Side-chain swaps in a minibinder for a rubrerythrin family protein

A methionine flanked by a histidine and an aspartate marks one end of the binding site on the target, a rubrerythrin family protein from Bacteroidota. The site continues along the same helix to an isoleucine set among charged residues. The starting design, a 94-residue minibinder, meets this surface mainly with its second and fourth helices. All structures and binding effects reported here are predicted rather than measured.

Target sequence: MATGTKTRSNARSAQTEGLPNEKFQALFMAELKDIYWAEKHLYKFLQKIQKYISTHQLLMTVADHEAETAIHIERLEEVFALMDKKPSGQKCEAMAGLIHEAQDFIDDTDAMVRDAALIISLQKMEHYEIASYGSLRTLAAMMNKPRASDILGTTLLEEKDADSMLTNIAETSVNEEAVME

Starting binder sequence: DAREEALEEVDDLLEDYPEKFGGEDSPEGKRERRAFIKIVKKILAYFDDPEDIEKLLKAVKKAAKKGSSFREVRRQVLRASFKIEEAKEREKRR

In silico complex, binder last:
Amino acid sequence: MATGTKTRSNARSAQTEGLPNEKFQALFMAELKDIYWAEKHLYKFLQKIQKYISTHQLLMTVADHEAETAIHIERLEEVFALMDKKPSGQKCEAMAGLIHEAQDFIDDTDAMVRDAALIISLQKMEHYEIASYGSLRTLAAMMNKPRASDILGTTLLEEKDADSMLTNIAETSVNEEAVME
Amino acid sequence: DAREEALEEVDDLLEDYPEKFGGEDSPEGKRERRAFIKIVKKILAYFDDPEDIEKLLKAVKKAAKKGSSFREVRRQVLRASFKIEEAKEREKRR
């Protein structure tokens, strides 16, 4: 049996490798690094665009969300600590692409439609974050990390609220002004 | 001047209600307090008319009394600033 044999090898293999919790933890950590990178870059983007915003409602909503995003970054660092890991990011190609497209709108549109174009870009970014935080919250719960799940859920609700505020602004003031041009 | 008076009254509110919003000593409370101060200052800097500043200060005081958290107070202050601006836009269209 030497091999061992072989039944012993099988038992060891089955017990240690590919356990669902370890695979979920690897997926969770990859998504956590992704959203951490995304939030840091969104934070800088939200600061940058305020000088290009014309309507009061959009400007104040973006300024408020910038301050919220700083909180979101700090909460993510708390989640890293709960996982016994140092905070680190991994480039988020989706958010990088969304920021790039938004910067193109700033360069290519005049002030009359720029706010509407920025709302489009910002809502796409919020929906990316809603999907990301929703998934992270669920994975944290599945891994029996209830505190991490609660933290991520708090941010999820705030991202949904930010998206709702952008929809309201688009439907009531910004798009009406742009269309009437 | 009206803006400076409003900021002083906001500072007084924050001193009067430190425990109302989840405690200043928690990391989350500190973060929310910082966000609240930042957005209130930005909104107050946006308006020049003393009447608008006074309306906003009344809204801040009302929200601070009713709110269960800095985030909820911050949200109410944002909504108040939108209403003030919308009213000014309606007057310009007449």
């Amino acid at each position: 049996m030497a091999t061992g044999t072989k039944t012993r090898s099988n038992a060891r293999s089955a017990q240690t490798e590919g356990l669902p919790n370890e695979k979920f933890q690897a997926l969770f950590m990859a998504e956590l690094k992704d959203i951490y990178w995304a939030e840091k870059h969104l934070y800088k983007f939200l600061q940058k665009i305020q000088k290009y915003i014309s309507t009061h409602q959009l400007l104040m909503t973006v300024a408020d969300h910038e301050a919220e995003t700083a909180i979101h970054i700090e909460r993510l660092e708390e989640v890293f600590a709960l996982m016994d890991k140092k905070p680190s990011g991994q480039k988020c190609e989706a958010m990088a692409g969304l920021i790039h497209e938004a910067q193109d709108f700033i360069d290519d549109t005049d002030a009359m439609v720029r706010d509407a174009a920025l709302i489009i870009s910002l809502q796409k970014m919020e929906h990316y974050e809603i999907a990301s935080y929703g998934s992270l919250r669920t994975l944290a719960a599945m891994m029996n990390k209830p505190r991490a799940s609660d933290i991520l859920g708090t941010t999820l609700l705030e991202e949904k609220d930010a998206d709702s505020m952008l929809t309201n602004i688009a439907e009531t003031s910004v798009n009406e002004e742009a269309v009437m041009e | 001047d009206a803006r400076e008076e409003a900021l002083e009254e906001v500072d007084d509110l924050l001193e009067d209600y430190p425990e109302k919003f989840g405690g200043e000593d928690s990391p989350e409370g500190k973060r929310e307090r910082r966000a609240f101060i930042k957005i209130v200052k930005k909104i107050l800097a946006y308006f020049d008319d003393p009447e608008d500043i006074e309306k906003l200060l009344k809204a801040v005081k009302k929200a601070a009394k009713k709110g269960s958290s800095f985030r909820e107070v911050r949200r109410q202050v944002l909504r108040a600033s939108f209403k003030i601006e919308e009213a000014k836009e309606r007057e310009k269209r007449r």

Each trial alters the parent sequence, the best design up to that point, and is compared with it. All swaps are in the binder.

Trial 1 tests L78F, which in this model leaves the binder much worse at binding. Leu78, on helix 4, rests against target Met60 and Asp64. Phenylalanine keeps both contacts and also reaches target Thr61 and Met165, but binder Ser81 loses its hydrogen bonds to target His56. The ring may fit this space poorly and shift the helix. The parent sequence keeps leucine.

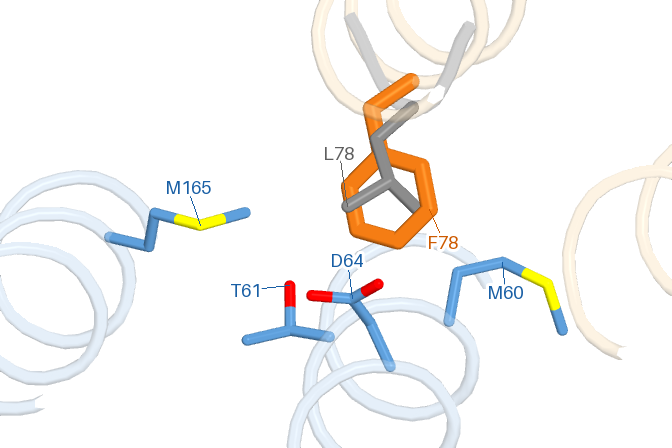
L78F is shown with target Met60, Thr61, Asp64 and Met165, with the old side chain in gray, the new one in orange and target residues in blue. These views use one predicted model apiece and draw its polar contacts as dashes; the text counts only contacts that most of the models share.

For R31W/E32Q/I39V/G67S in trial 2, the predicted effect is favorable. On helix 2, Trp31 gives up arginine's salt bridge to target Glu78 and lies across target Ile71, Glu74 and Arg75, whose aliphatic portions can suit a broad ring. Gln32 touches target Ile71, shedding both a salt bridge to target Arg75 and a like-charge approach to target Glu158. Val39 keeps target Asp64 but releases Ala63, while loop position 67 has no steady contact. No swap can be credited alone, and all four enter the parent sequence.

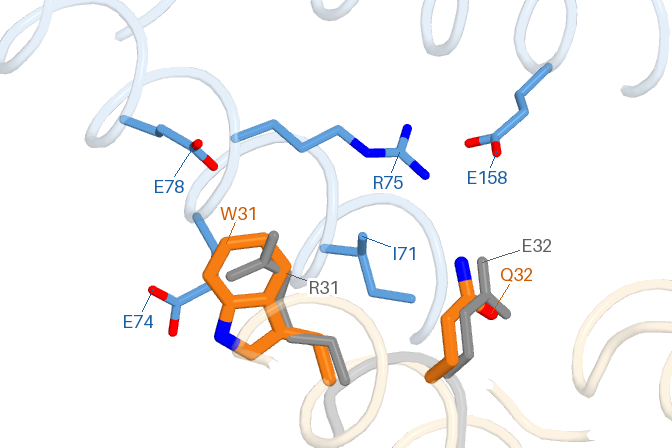
R31W and E32Q are shown with target Ile71, Glu74, Arg75, Glu78 and Glu158.

In trial 3, our model estimates that Q32R boosts binding. Position 32 leaves target Ile71 and places a positive charge near target Arg75, normally an unfavorable pairing. Binder Tyr46 gains target Leu59, while binder Arg71 settles against target Asp161 and loses salt bridges to target Glu68 and Glu158. These contacts do not explain the gain. Arg32 joins the parent sequence.

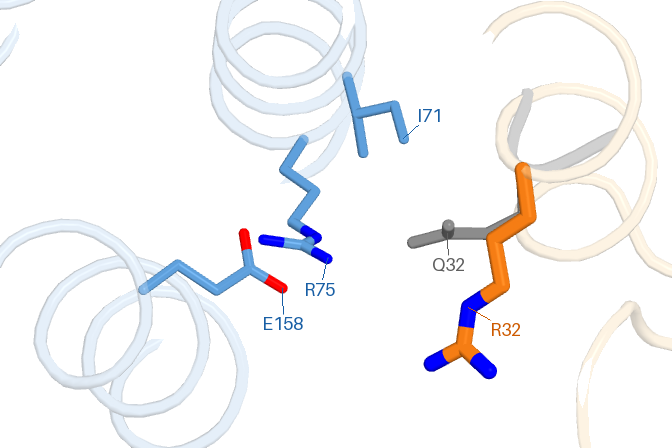
Q32R is shown with target Ile71, Arg75 and Glu158.

Trial 4 introduces V39K/K42L/I43F/R74N, and the modelled hold on the target is far looser. Lys39 forms a salt bridge to target Asp64, and Phe43 stays on target Met60. However, Leu42 loses lysine's hydrogen bond to target Gln50 and its contacts with Met60 and Ala63. On helix 4, the short, neutral Asn74 cannot replace arginine's salt bridges to target Asp64 and Glu68, and binder Ser81 loses a hydrogen bond to target His56. Together these losses plausibly outweigh the new ion pair, and the set is dropped.

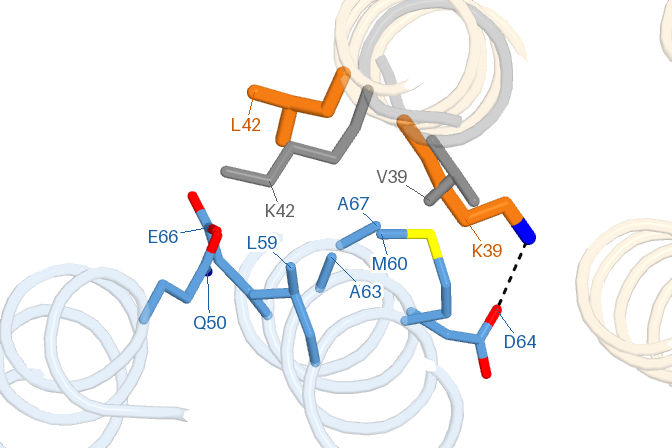
V39K and K42L are shown with target Gln50, Leu59, Met60, Ala63, Asp64, Glu66 and Ala67.

The binder bearing E28Q/R71E/F82L/E85K, in trial 5, is predicted to engage the target much less tightly than the parent sequence. In the parent, Glu28 pairs with target Arg75, and positions 71, 82 and 85 touch target Asp161, Gln57 and His56, respectively. The variant cannot be placed reliably, so its contacts are unknown. Neutralizing Glu28 and putting an acid near the target's Asp161 are possible causes. None of the swaps is kept.

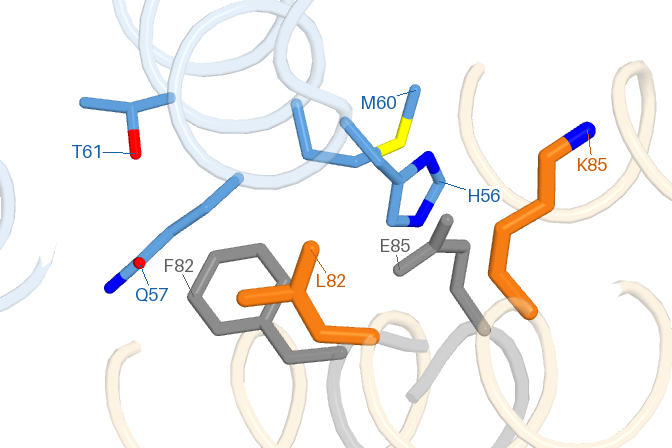
F82L and E85K are shown with target His56, Gln57, Met60 and Thr61.

In trial 6, R32Q/Y46H/R75G/R93A appears in the model to leave the binder worse at binding. Gln32 returns to target Ile71. His46, on helix 2, gains a hydrogen bond to target His56 but loses Leu59. Gly75 removes a salt bridge to target Asp161 and may loosen helix 4, while Ala93 loses a marginal contact with target Met180. Undoing Q32R could itself account for the decline, so the other effects remain uncertain. The parent sequence stands.

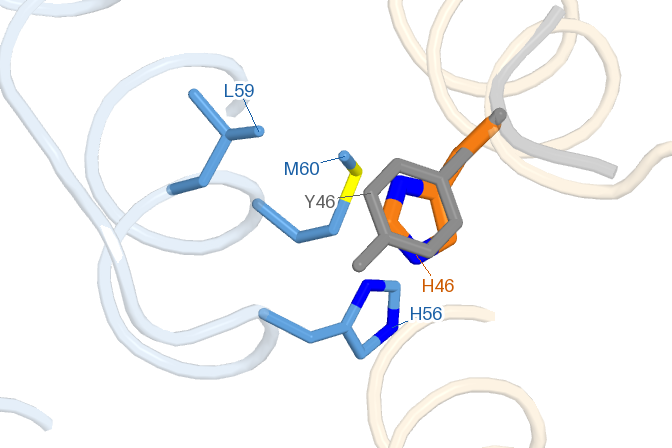
Y46H is shown with target His56, Leu59 and Met60.

The computed effect of K38A, in trial 7, is essentially null. Lys38, on helix 2, makes a hydrogen bond to target Tyr43 and a salt bridge to target Glu66, and alanine makes neither. Such polar pairs compete with water and may contribute little on balance. The swap is not adopted.

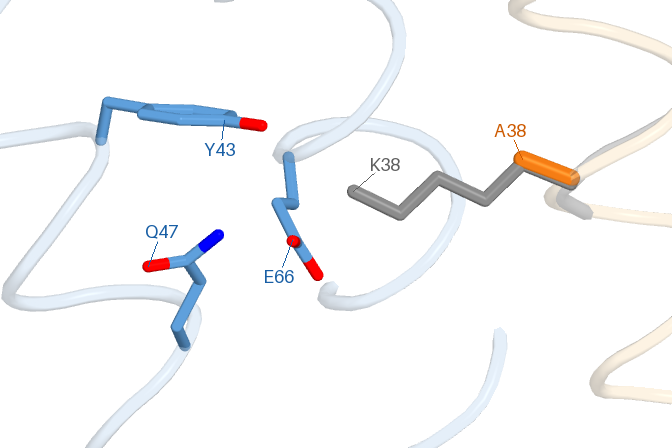
K38A is shown with target Tyr43, Gln47 and Glu66.

For trial 8, our model estimates that R71K barely changes binding. Lysine preserves the contact from helix 4 to target Asp161 and adds a salt bridge to it. Either long, positive side chain seems to suit this acidic neighbor. Arginine is retained.

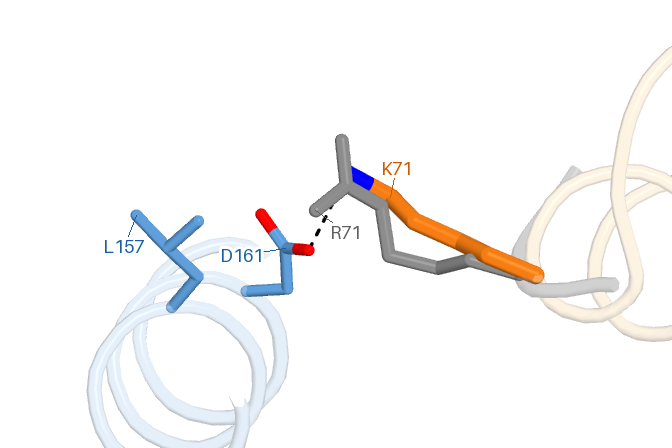
R71K is shown with target Leu157 and Asp161.

Trial 9 applies L7F/D12E/F21L/W31R, and the predicted hold is much looser. Arg31 forms a salt bridge to target Glu74 but loses tryptophan's broad contact with target Ile71 and Arg75. Nearby, binder Glu28, Ala35 and Lys38 lose their links to target Arg75, Ala67 and Glu66, respectively. The ring may help seat helix 2, although the other three swaps, which have no steady target contact, could disturb the binder's fold. The set is discarded.

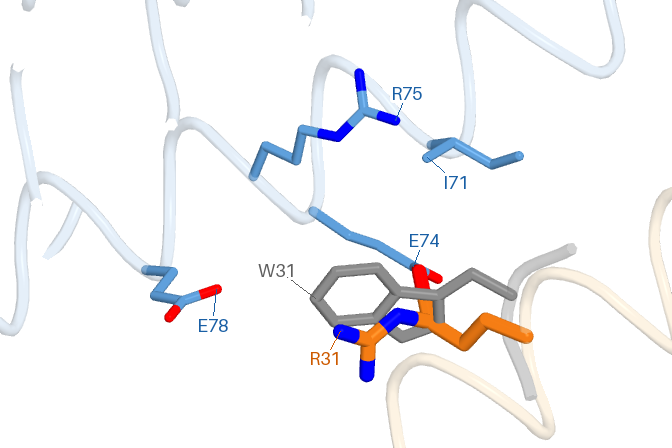
W31R is shown with target Ile71, Glu74, Arg75 and Glu78.

In trial 10, the binder bearing D1S is expected to engage the target about as tightly as the parent sequence. Neither residue at the amino terminus makes steady contact, so a small effect is unsurprising. Binder Lys42 gains target Leu59 without evident benefit. Asp1 stays.

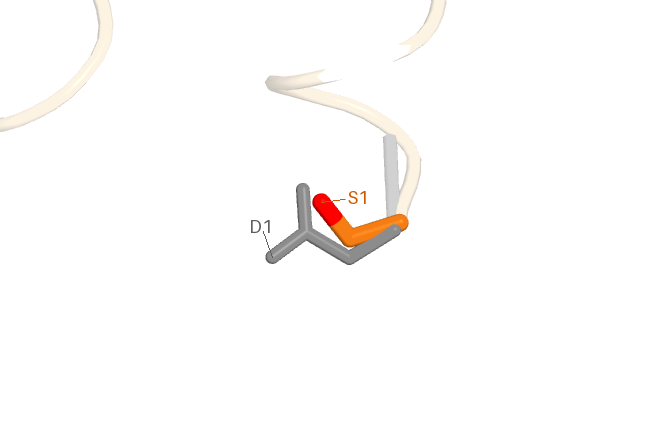
D1S is shown with no target residue close enough to be drawn.

In this model, the trial 11 swaps W31F/A35S/F47W/F70Y leave the binder far worse at binding. The smaller Phe31 covers target Ile71 and Glu74 but misses Arg75. Ser35 keeps alanine's contacts with target Ala67 and Ile71 and adds a hydrogen bond to the Ala67 backbone. Loop residue Trp47 only grazes target His56, where phenylalanine rested, and position 70 remains marginal. Binder Tyr46 also loses target Met60, and binder Arg74 its salt bridge to target Glu68. A poorer fit at both ends of the site may be responsible, and nothing is carried forward.

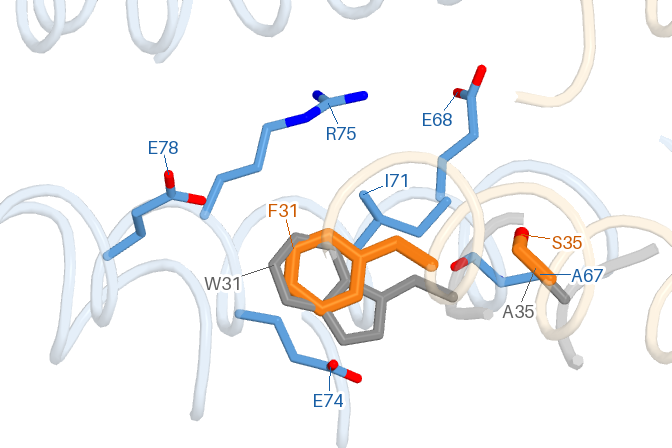
W31F and A35S are shown with target Ala67, Glu68, Ile71, Glu74, Arg75 and Glu78.

For R74A/S81T/F82Y/R93Y in trial 12, the predicted effect is strongly unfavorable. No dependable binding arrangement emerges. All four swaps lie on helix 4, where alanine cannot supply Arg74's salt bridges to target Asp64 and Glu68, and branched threonine might disturb Ser81's hydrogen bonds to target His56. The tyrosines replace a contact with target Gln57 and a faint one with Met180. The cause is unresolved, and the parent sequence is unchanged.

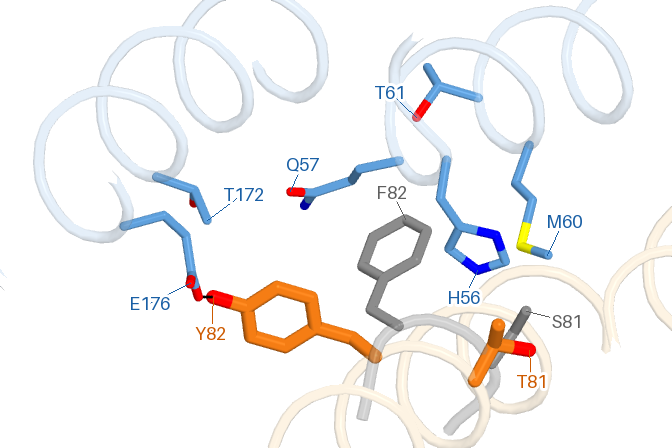
F82Y and S81T are shown with target His56, Gln57, Met60, Thr61, Thr172 and Glu176.

In trial 13, our model estimates that F82K leaves binding roughly unchanged. Lysine lies against target Gln57 as phenylalanine does, while binder Lys42 loses target Met60. A ring seems unnecessary beside this polar residue. Phe82 is retained.

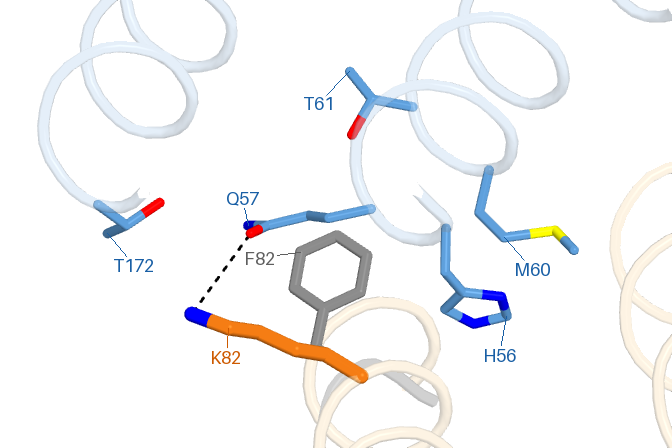
F82K is shown with target His56, Gln57, Met60, Thr61 and Thr172.

Trial 14 makes F47T/L78N/F82M/R93M, and the computed hold is far looser. Thr47 no longer reaches target His56, and polar Asn78 loses target Met60 and scarcely meets Asp64. Met82 keeps target Gln57, while Met93 has no steady contact. Binder Ser81 loses its backbone hydrogen bond to target His56, and binder Lys42 leaves target Met60. Reduced nonpolar cover over these two target residues is a plausible cause. The set is dropped.

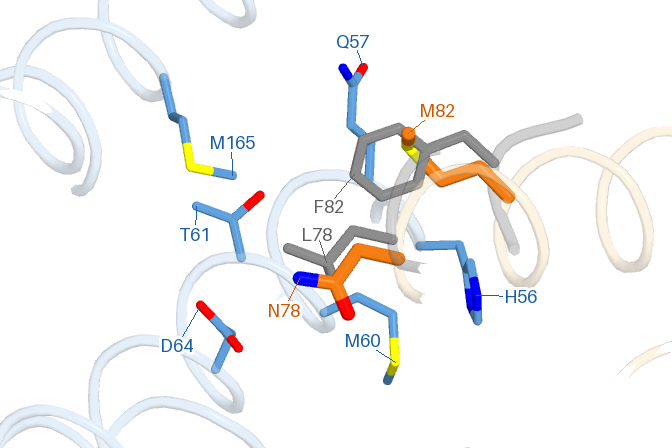
F82M and L78N are shown with target His56, Gln57, Met60, Thr61, Asp64 and Met165.

The binder bearing K42R, in trial 15, is predicted to engage the target much as the parent sequence does. Arginine keeps the hydrogen bond from helix 2 to target Gln50 and trades target Met60 and Ala63 for Leu59. Both side chains offer a nonpolar stem and a donor tip, which may explain their equivalence. Lys42 stays.

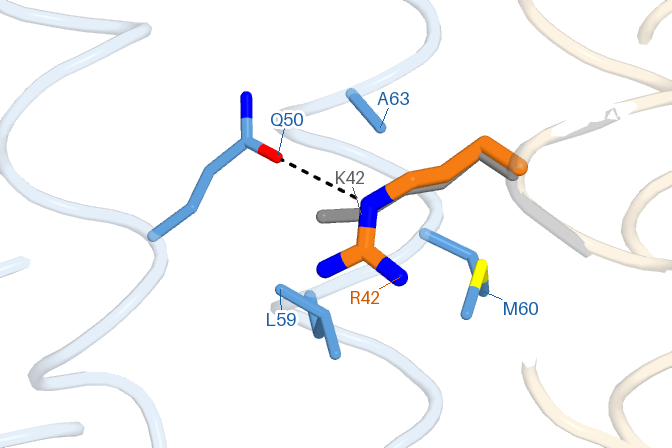
K42R is shown with target Gln50, Leu59, Met60 and Ala63.

In trial 16, R32Y appears in the model to leave the binder worse at binding. Tyrosine removes the like-charge approach to target Arg75 and touches target Ile71, but binder Glu28 loses its salt bridge to that arginine. Glutamine also touches the isoleucine and trails arginine, so this contact seems a poor guide to the outcome. Arg32 is kept.

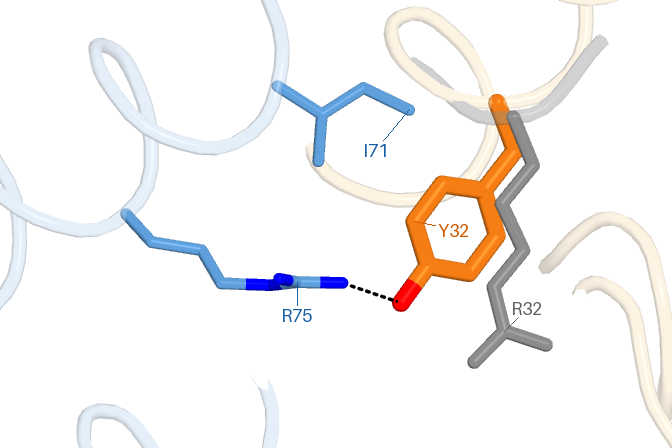
R32Y is shown with target Ile71 and Arg75.

The predicted effect of E85N, in trial 17, is close to null. Asparagine, on helix 4, touches target His56 as glutamate does, suggesting that this contact needs no negative charge. The swap is not adopted.

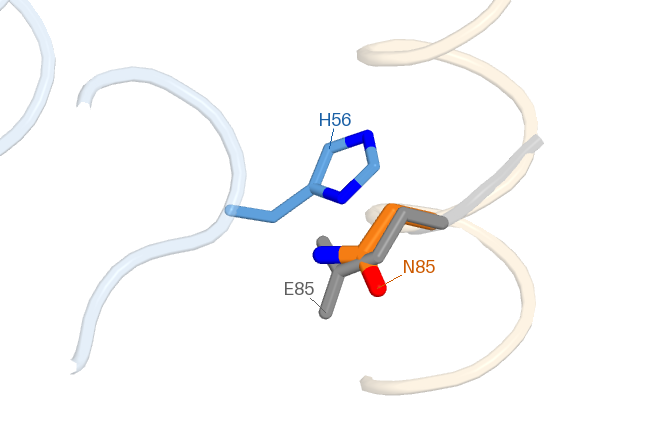
E85N is shown with target His56.

In trial 18, our model estimates that R93G has little effect on binding. Arg93, near the carboxyl terminus, only brushes target Met180, so glycine has little contact to lose. The parent sequence stands.

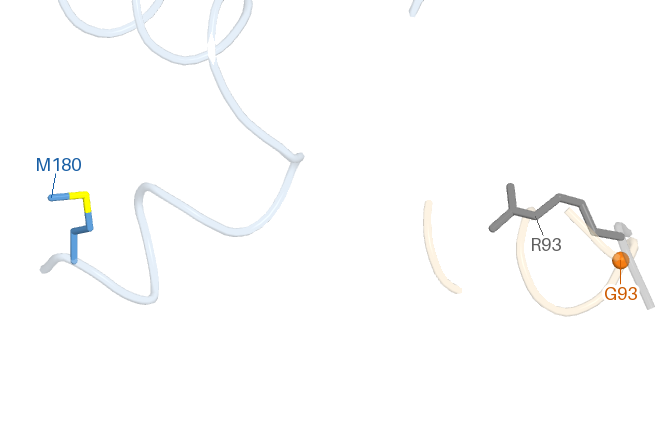
R93G is shown with target Met180.

The best design overall comes from trial 3 and differs from the start by R31W/E32R/I39V/G67S. It is predicted to bind better than the starting design, with a confidently modelled interface.

Final binder sequence: DAREEALEEVDDLLEDYPEKFGGEDSPEGKWRRRAFIKVVKKILAYFDDPEDIEKLLKAVKKAAKKSSSFREVRRQVLRASFKIEEAKEREKRR

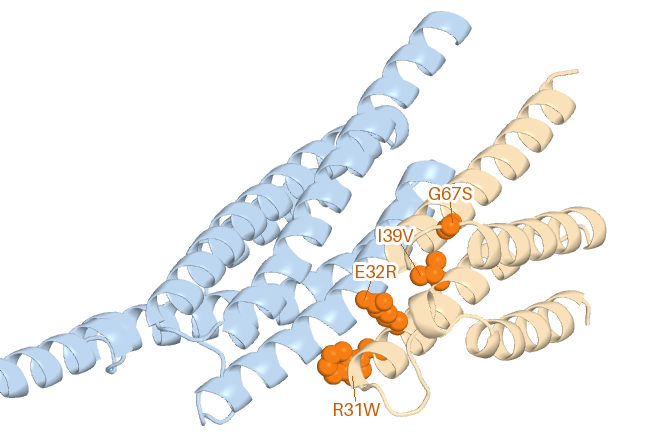
The final complex is shown with the target in pale blue, the binder in pale orange and side chains that differ from the start as orange spheres.

Against target His56 and Met60, the predictions favor leucine at binder position 78, with Ser81 hydrogen bonding to the histidine and Ile43, Tyr46 and Phe47 providing nonpolar cover. At the other end, they favor tryptophan at binder position 31 across target Ile71, Glu74 and Arg75, and arginine over glutamine or tyrosine at 32. Positive side chains at binder positions 71, 74 and 75 complement target Asp64, Glu68 and Asp161, and binder Glu28 complements target Arg75. Among these, only the preferences at 32 and 78 and the tolerance of lysine at 71 rest on single swaps.

Binder position 42 accepts lysine or arginine beside target Gln50, and positions 1, 38, 82, 85 and 93 each tolerate the single swap tried. The predictions argue against phenylalanine at 78 and, less directly, against a polar residue there, a smaller ring at 31, or removing positive charge from helix 4 where it faces the target's acids.